User: The target is the DRBM domain of Psychromonas ingrahamii ribonuclease 3: DPKTRLQEHLQSRKQPLPIYEVLEIKGEAHNQRFTMSCSIDGLKSVQGQGTSRRKAEQIAANKMLDSLSG

The starting binder is a nanobody: QVQLQESGGGLVQAGGSLRLSCAVSGSISSFLALDWYRQAPGKQRELVASLTEYGNTEYADSVKGRFTITRDNAKNTVYLQMNSLKPEDTAVYYCHAIRSSPLRPGKLDPYWGQGTQVTVSS

Computed backbone of the complex, before any changes:
């Protein structure tokens, strides 16, 4: 689970925990899409989109993990 | 001025049930999504349940089949029915709502309650 991996990565480095926010909700019944941000205080913010809020959060967390390892 | 006020939290034994309530000032039907979040000590705040304006629901994997989000438009209240509670459900539970910002075109306004503690003892 990328949210758990991100939390563990940040805690091992004594960094703040990530904050997830909903930036956008589009679409109608059965076809909604969500944009979520994943932010680390004082560092970065990335975004993810998905068909559910949970999926969008996972995508944002993966993007954050990738950016921290590169 | 949207205000959210949670109630129904408390101490319960494992296997028990609680129903959380969130009273919303104004019309609940004006919101794009109504949610419950929780946060345990040392963990990030996580989405537990969400109910969109179209009636679509979403649940965290850890609570599927045990928790149910509902709303009562006449009472402007959101509920979280929590069954088969486990010690790992111990957390502060927050009511959360989202609507289009009247002051910032294209932006969303989030609203948070103050939280209610749920403690599940083994």
């Amino acid at each position: 689970d990328p949210k758990t991996r991100l939390q563990e990565h940040l805690q091992s480095r004594k960094q703040p925990l990530p904050i997830y926010e909903v930036l956008e909700i589009k679409g109608e019944a059965h076809n909604q899409r969500f944009t979520m941000s994943c932010s680390i205080d004082g560092l970065k913010s990335v975004q993810g989109q998905g068909t559910s809020r949970r999926k969008a959060e996972q995508i944002a967390a993966n993007k954050m993990l990738d950016s921290l390892s590169g | 001025q949207v205000q959210l006020q949670e109630s129904g939290g408390g101490l319960v034994q494992a296997g028990g049930s609680l129903r959380l309530s969130c009273a919303v000032s104004g019309s609940i039907s004006s919101f794009l999504a109504l949610d419950w979040y929780r946060q345990a000590p040392g963990k990030q705040r996580e989405l537990v349940a969400s109910l969109t304006e179209y009636g679509n629901t979403e649940y965290a994997d850890s609570v599927k089949g045990r928790f149910t989000i509902t709303r009562d438009n006449a009472k402007n209240t959101v509920y979280l029915q929590m069954n088969s509670l486990k010690p790992e459900d111990t957390a502060v539970y927050y009511c959360h709502a989202i609507r289009s910002s009247p002051l910032r075109p294209g932006k969303l306004d989030p609203y948070w309650g103050q939280g209610t503690q749920v403690t599940v003892s083994s």

How does it sit?

Advisor: Binder D35, Y37 and L47 surround target R53, while binder E58 and D61 engage R54 on the same helix. CDR2 meets target Q32 in a loop, and CDR3 lies against the target's V22–E24 strand. Numbering is sequential along each chain, not an antibody scheme. Every structure and outcome here is computed, and none is measured.

User: Would D35Y/H96V bind better or worse than the start?

Advisor: Binder D35 forms a salt bridge with target R53, which H96 grazes. Predicted binding is far worse, with no reliable pose. Losing the charge partner for that arginine is a plausible cause.

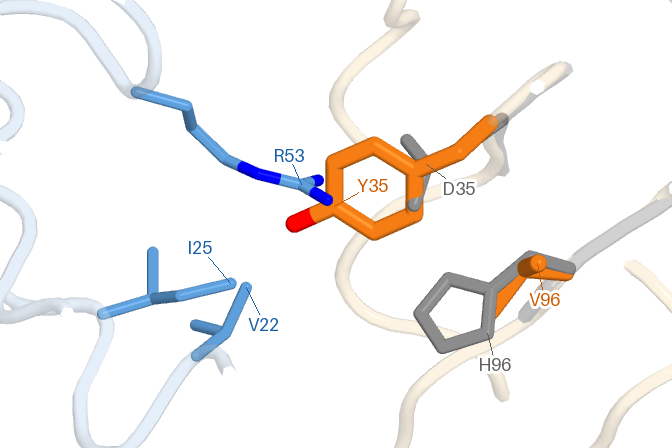
D35Y/H96V overlaid on the earlier pose, with old side chains gray, new ones orange, and target V22, I25 and R53 blue. In every panel, a dashed line is a polar contact in that particular model; the discussion ignores those that don't recur across predictions.

User: How does S50P/N56L alter recognition?

Advisor: Binder S50 brushes target R53, and N56 hydrogen-bonds to target Q32. Modelled recognition worsens sharply, leaving the placement uncertain. Proline may distort the backbone, and leucine's side chain cannot hydrogen-bond.

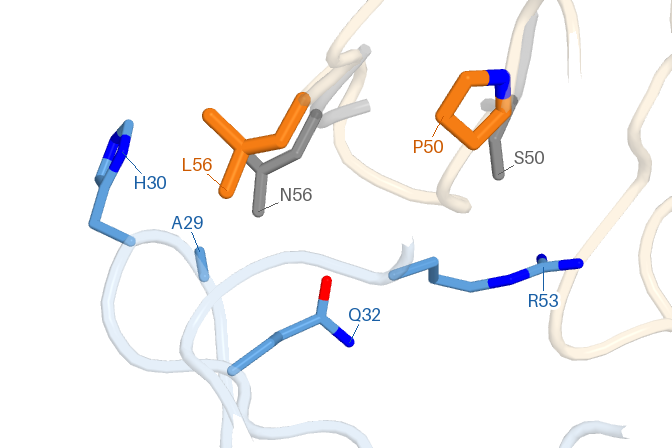
S50P/N56L overlaid on the earlier pose, near target Q32 and R53.

User: Tell me what D35T/T52S does to affinity.

Advisor: Binder D35 pairs with target R53, while T52 rests against and hydrogen-bonds to target Q32. Predicted affinity falls steeply, and no convincing complex emerges. Serine keeps a hydroxyl, so the missing charge seems the likelier culprit.

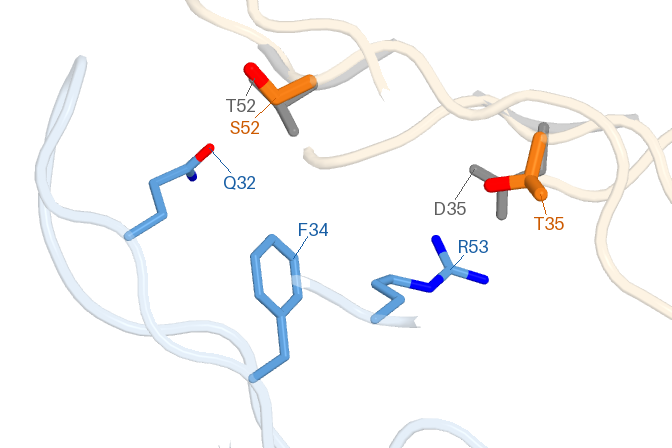
D35T/T52S overlaid on the earlier pose, near target Q32, F34 and R53.

User: Is A33L/E53Q an upgrade or a downgrade?

Advisor: Binder A33 just reaches target I25 and R53; binder E53 has no steady partner. It is a predicted upgrade and becomes the running best. L33 nestles against target V22, I25 and F34, and Q53 skims target Q32. Binder L32 and Q44 gain packing against target I25 and L17 respectively, though binder G42 and Q44 lose hydrogen bonds. Covering the hydrophobic patch probably helps, but neither substitution appears alone.

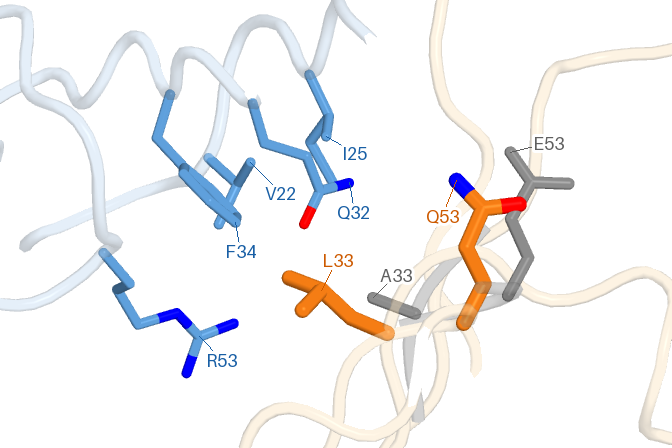
A33L/E53Q beside target V22, I25, Q32 and F34.

User: How does Y54L/K107R look for binding?

Advisor: Binder Y54 lies against target E28, A29 and Q32; K107 makes no lasting contact. It looks poor, as predicted binding deteriorates. L54 keeps target A29 and Q32 but misses E28, and binder L33 loses target V22. Reduced packing may explain the decline.

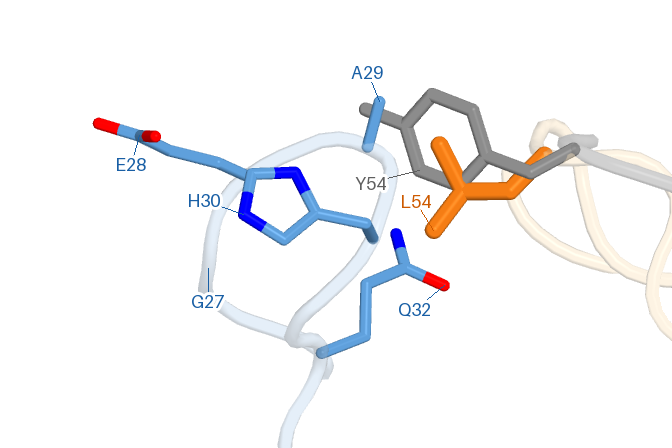
Y54L beside target E28, A29 and Q32.

User: Would Y54N/N56F/L108F bind better or worse than the running best?

Advisor: Binder Y54 covers the target's A29 loop, N56 now only grazes it, and L108 rests on target V22, L23 and E24. Expected binding is far worse, without a dependable pose. Asparagine may sacrifice packing while the phenylalanines crowd their sites.

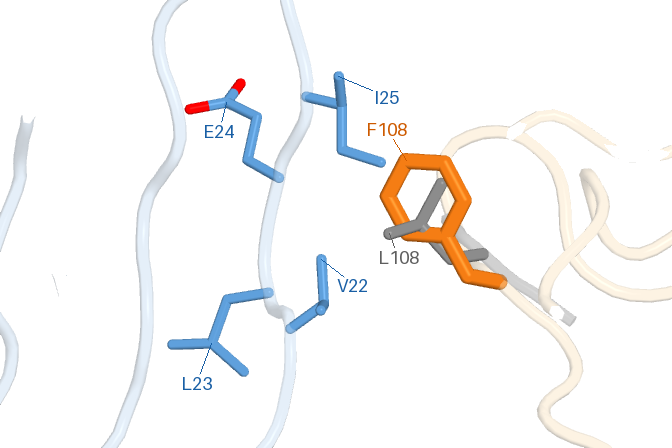
L108F beside target V22, L23 and E24.

User: How does S50P/Y54R/L108T change recognition?

Advisor: Binder S50 brushes target R53, Y54 meets the target's A29 loop, and L108 its V22 strand. Predicted recognition worsens greatly, and the binder finds no clear placement. Proline is again suspect, although threonine also offers the strand less hydrophobic surface.

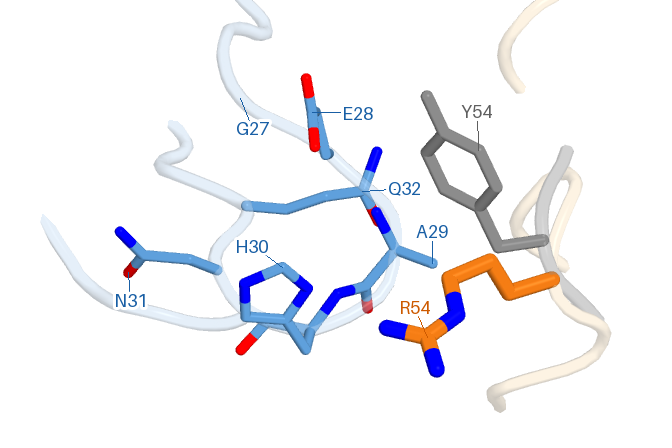
Y54R overlaid on the earlier pose, near target E28, A29 and Q32.

User: What does E58Q/L108K do to affinity?

Advisor: Binder E58 hydrogen-bonds to the backbone of target R53 and R54, and L108 covers the target's V22 strand. Computed affinity drops sharply, with no trustworthy pose. Glutamine may attract backbone NH groups less strongly, and lysine brings charge to a packing site.

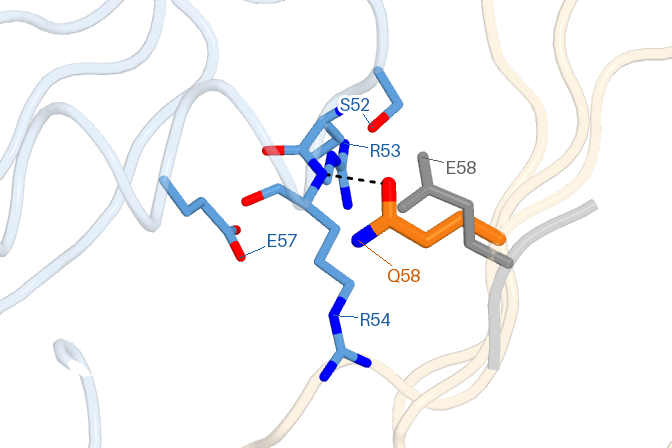
E58Q beside target S52, R53 and R54.

User: Is T57A/P110K an upgrade or a downgrade?

Advisor: Neither binder T57 nor P110 steadily touches the target. The mutant is a predicted upgrade, and both substitutions carry forward. K110 hydrogen-bonds to the backbone of target V22, plausibly securing CDR3 along the strand. A57 makes no steady contact, though it could help indirectly.

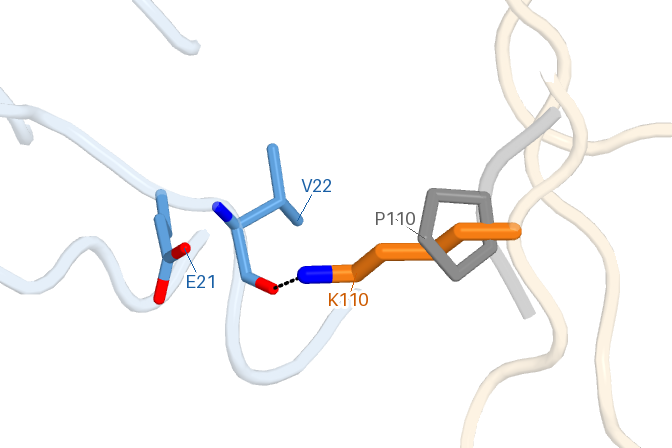
P110K beside target E21 and V22.

User: How does T52S/Q53L/E58L look?

Advisor: Binder T52 and Q53 lightly touch target Q32, while E58 now hydrogen-bonds to target S52 and the R54 backbone. Predicted binding is much poorer, and the pose is unresolved. Leucine cannot replace the glutamate's hydrogen bonds, which may be the main cost.

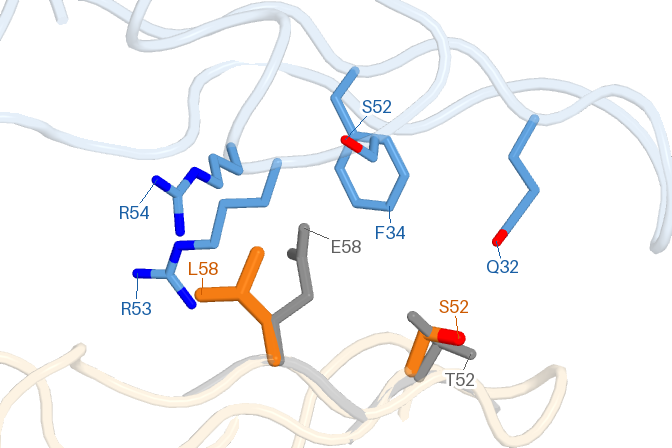
E58L/T52S overlaid on the earlier pose, near target Q32, S52 and R54.

User: Would S50K/Y54F bind better or worse?

Advisor: Binder S50 now hydrogen-bonds to target R53, and Y54 still covers the target's A29 loop. Modelled binding is far worse, with no credible arrangement. A long, positive lysine beside that arginine seems more disruptive than removing tyrosine's hydroxyl.

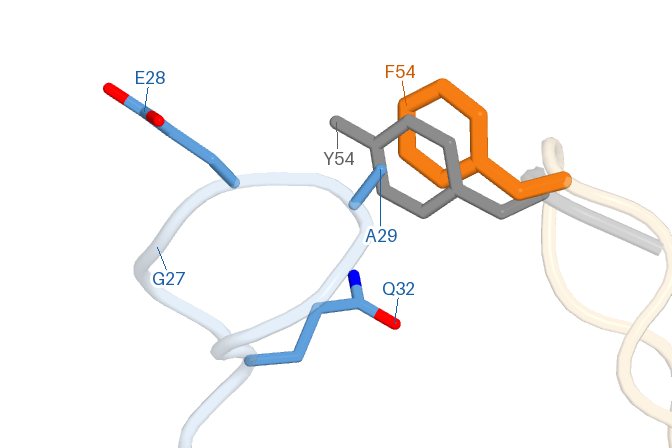
Y54F overlaid on the earlier pose, near target E28, A29 and Q32.

User: How does L33I/E58Q alter recognition?

Advisor: Binder L33 contacts target V22, I25 and F34; E58 bonds to target S52 and the R54 backbone. Predicted recognition worsens. I33 keeps the same partners, while Q58 retains the backbone bond and leans on target R54 but loses S52. That loss may matter, as may isoleucine's different branching.

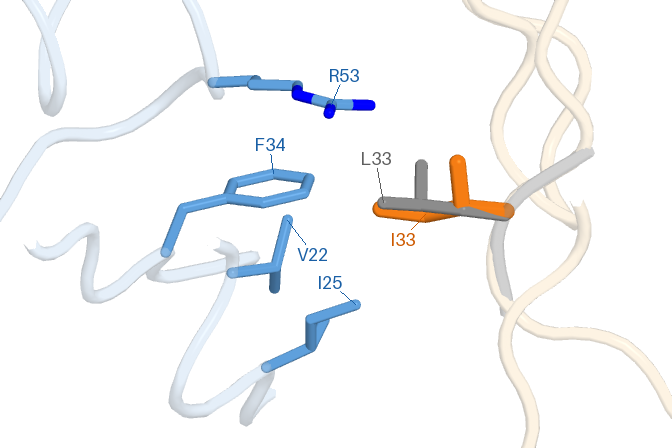
L33I beside target V22, I25 and F34.

User: Tell me what L33N/Y59H/K110L does to affinity.

Advisor: Binder L33 covers the hydrophobic patch, Y59 grazes target R54, and K110 bonds to target V22's backbone. Expected affinity falls greatly. N33 keeps only target I25, H59 has no steady contact, and L110 merely skims target E21 and V22. Binder S50 loses its bond to target R53, though binder Q44 and I98 gain contacts. A polar residue on the patch and the lost hydrogen bonds probably outweigh those gains.

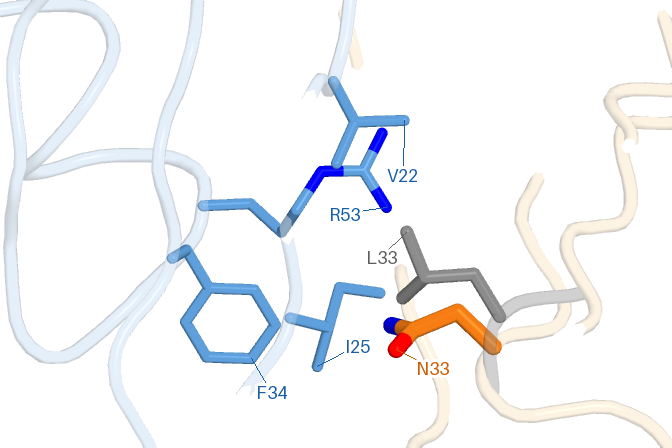
L33N beside target V22, I25 and F34.

User: Is F31M/Y54A/L103Y an upgrade or a downgrade?

Advisor: Binder Y54 rests on target E28, A29 and Q32; F31 and L103 lack steady contacts. It is a computed upgrade and the new running best. A54 only brushes target A29 and H30, while M31 and Y103 remain without partners. Binder Q53 now meets target A29, and binder Q44 hydrogen-bonds to target L17's backbone. Alanine may let its neighbours settle closer, but its contribution is not isolated.

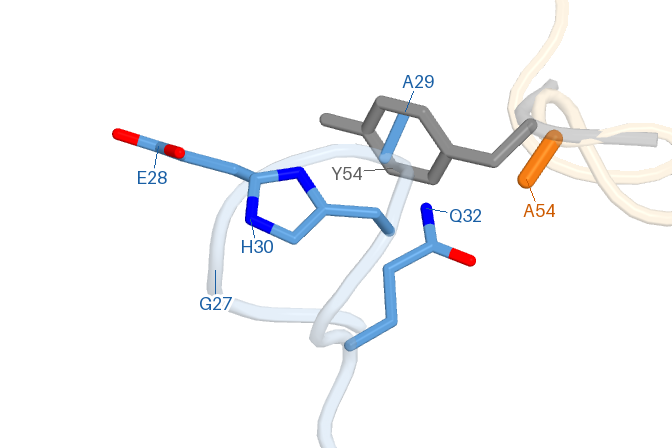
Y54A beside target E28, A29, H30 and Q32.

User: How does A54Y/A57T look?

Advisor: Both restore starting residues, where binder A54 skims target A29 and H30 and A57 has no steady partner. Predicted binding deteriorates. Y54 regains its loop contacts, T57 stays unengaged, and binder E58 adds a bond to target R53's backbone. However, binder L33 loses target V22, and the recent Q44 and Q53 gains disappear. Extra local packing seems to cost a better overall fit.

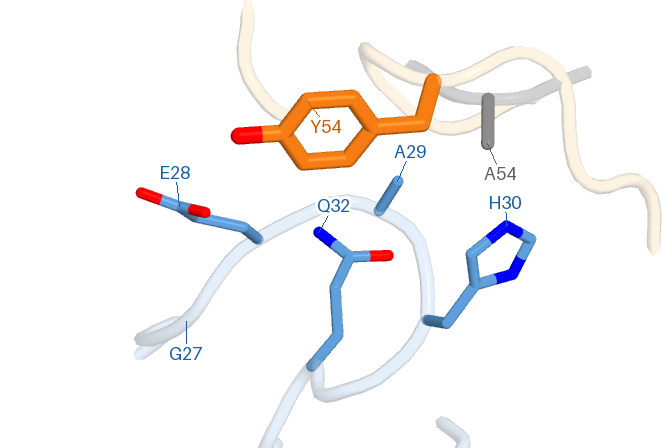
A54Y beside target E28, A29 and Q32.

User: Would L33F/L108A bind better or worse?

Advisor: Binder L33 sits on the hydrophobic patch, and L108 on target V22 and E24. Predicted binding is far worse, with no settled pose. Phenylalanine may overfill the patch while alanine leaves the strand uncovered.

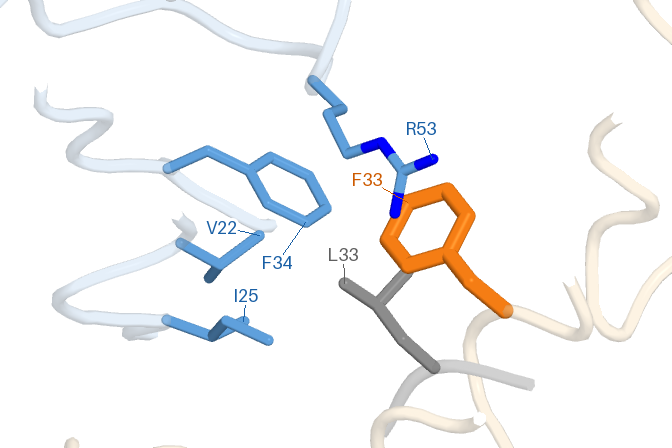
L33F beside target V22, I25 and F34.

User: How does S50F/A54P affect recognition?

Advisor: Binder S50 hydrogen-bonds to target R53, and A54 grazes target A29 and H30. Modelled recognition worsens severely, leaving no reliable complex. Phenylalanine removes the hydroxyl and probably crowds the arginine, while proline may strain CDR2.

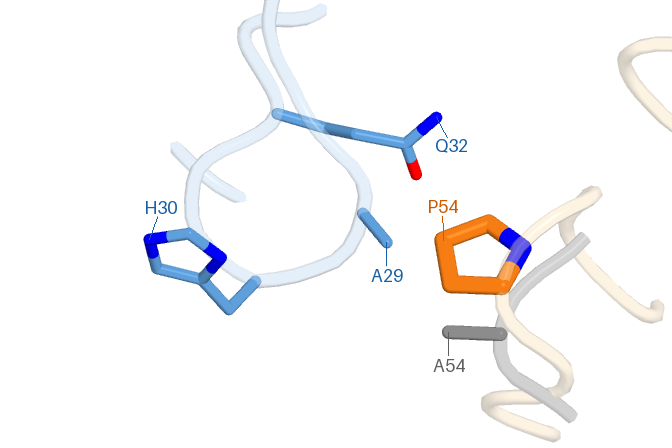
A54P beside target A29, H30 and Q32.

User: What does A54L/P102L do to affinity?

Advisor: Binder A54 lightly touches target A29 and H30; P102 has no steady contact. The pair lowers predicted affinity. L54 presses against both loop residues and L102 stays unengaged, but binder L33 loses target V22 and binder Q53 loses target A29. Bulk at binder position 54 may again disturb packing elsewhere.

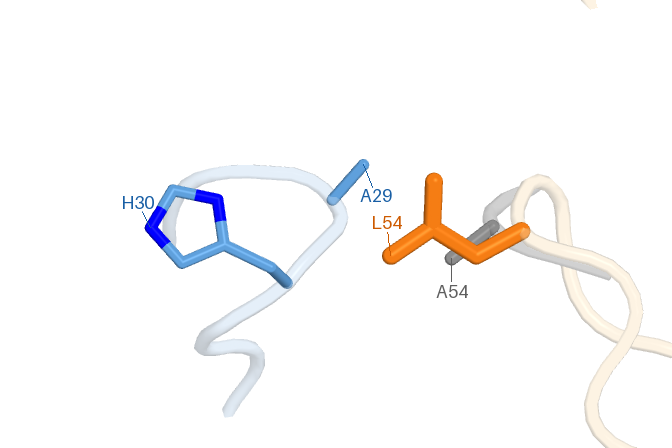
A54L beside target A29 and H30.

User: Which design is best overall?

Advisor: The one carrying F31M/A33L/E53Q/Y54A/T57A/L103Y/P110K, which has a confidently modelled interface and far better predicted binding than the start: QVQLQESGGGLVQAGGSLRLSCAVSGSISSMLLLDWYRQAPGKQRELVASLTQAGNAEYADSVKGRFTITRDNAKNTVYLQMNSLKPEDTAVYYCHAIRSSPYRPGKLDKYWGQGTQVTVSS

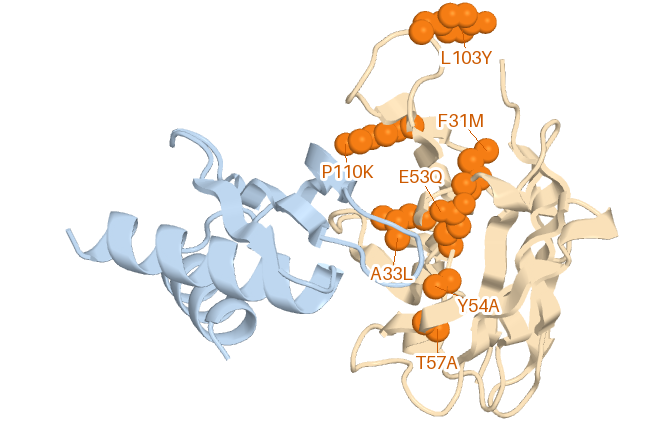
The final complex, with the target pale blue, the binder pale orange and side chains that differ from the start as orange spheres.

User: What does this target want from a binder?

Advisor: The predictions favor acidic and hydrogen-bonding partners for its helix: binder D35, Y37 and S50 at target R53, with L47 packing alongside, and binder E58 and D61 around target S52 and R54. On the hydrophobic patch of target V22, I25 and F34, they favor leucine at binder position 33, supported by binder L32, I98 and L108, with K110 reaching the strand's backbone. Beside target A29, they favor binder Q53 and a small A54.

They argue against removing the binder's acids at 35 or 58, putting bulk or positive charge at 50, introducing proline at 50 or 54, and replacing the leucines at 33 or 108. Because every mutant combines substitutions, each preference for a single position remains an inference.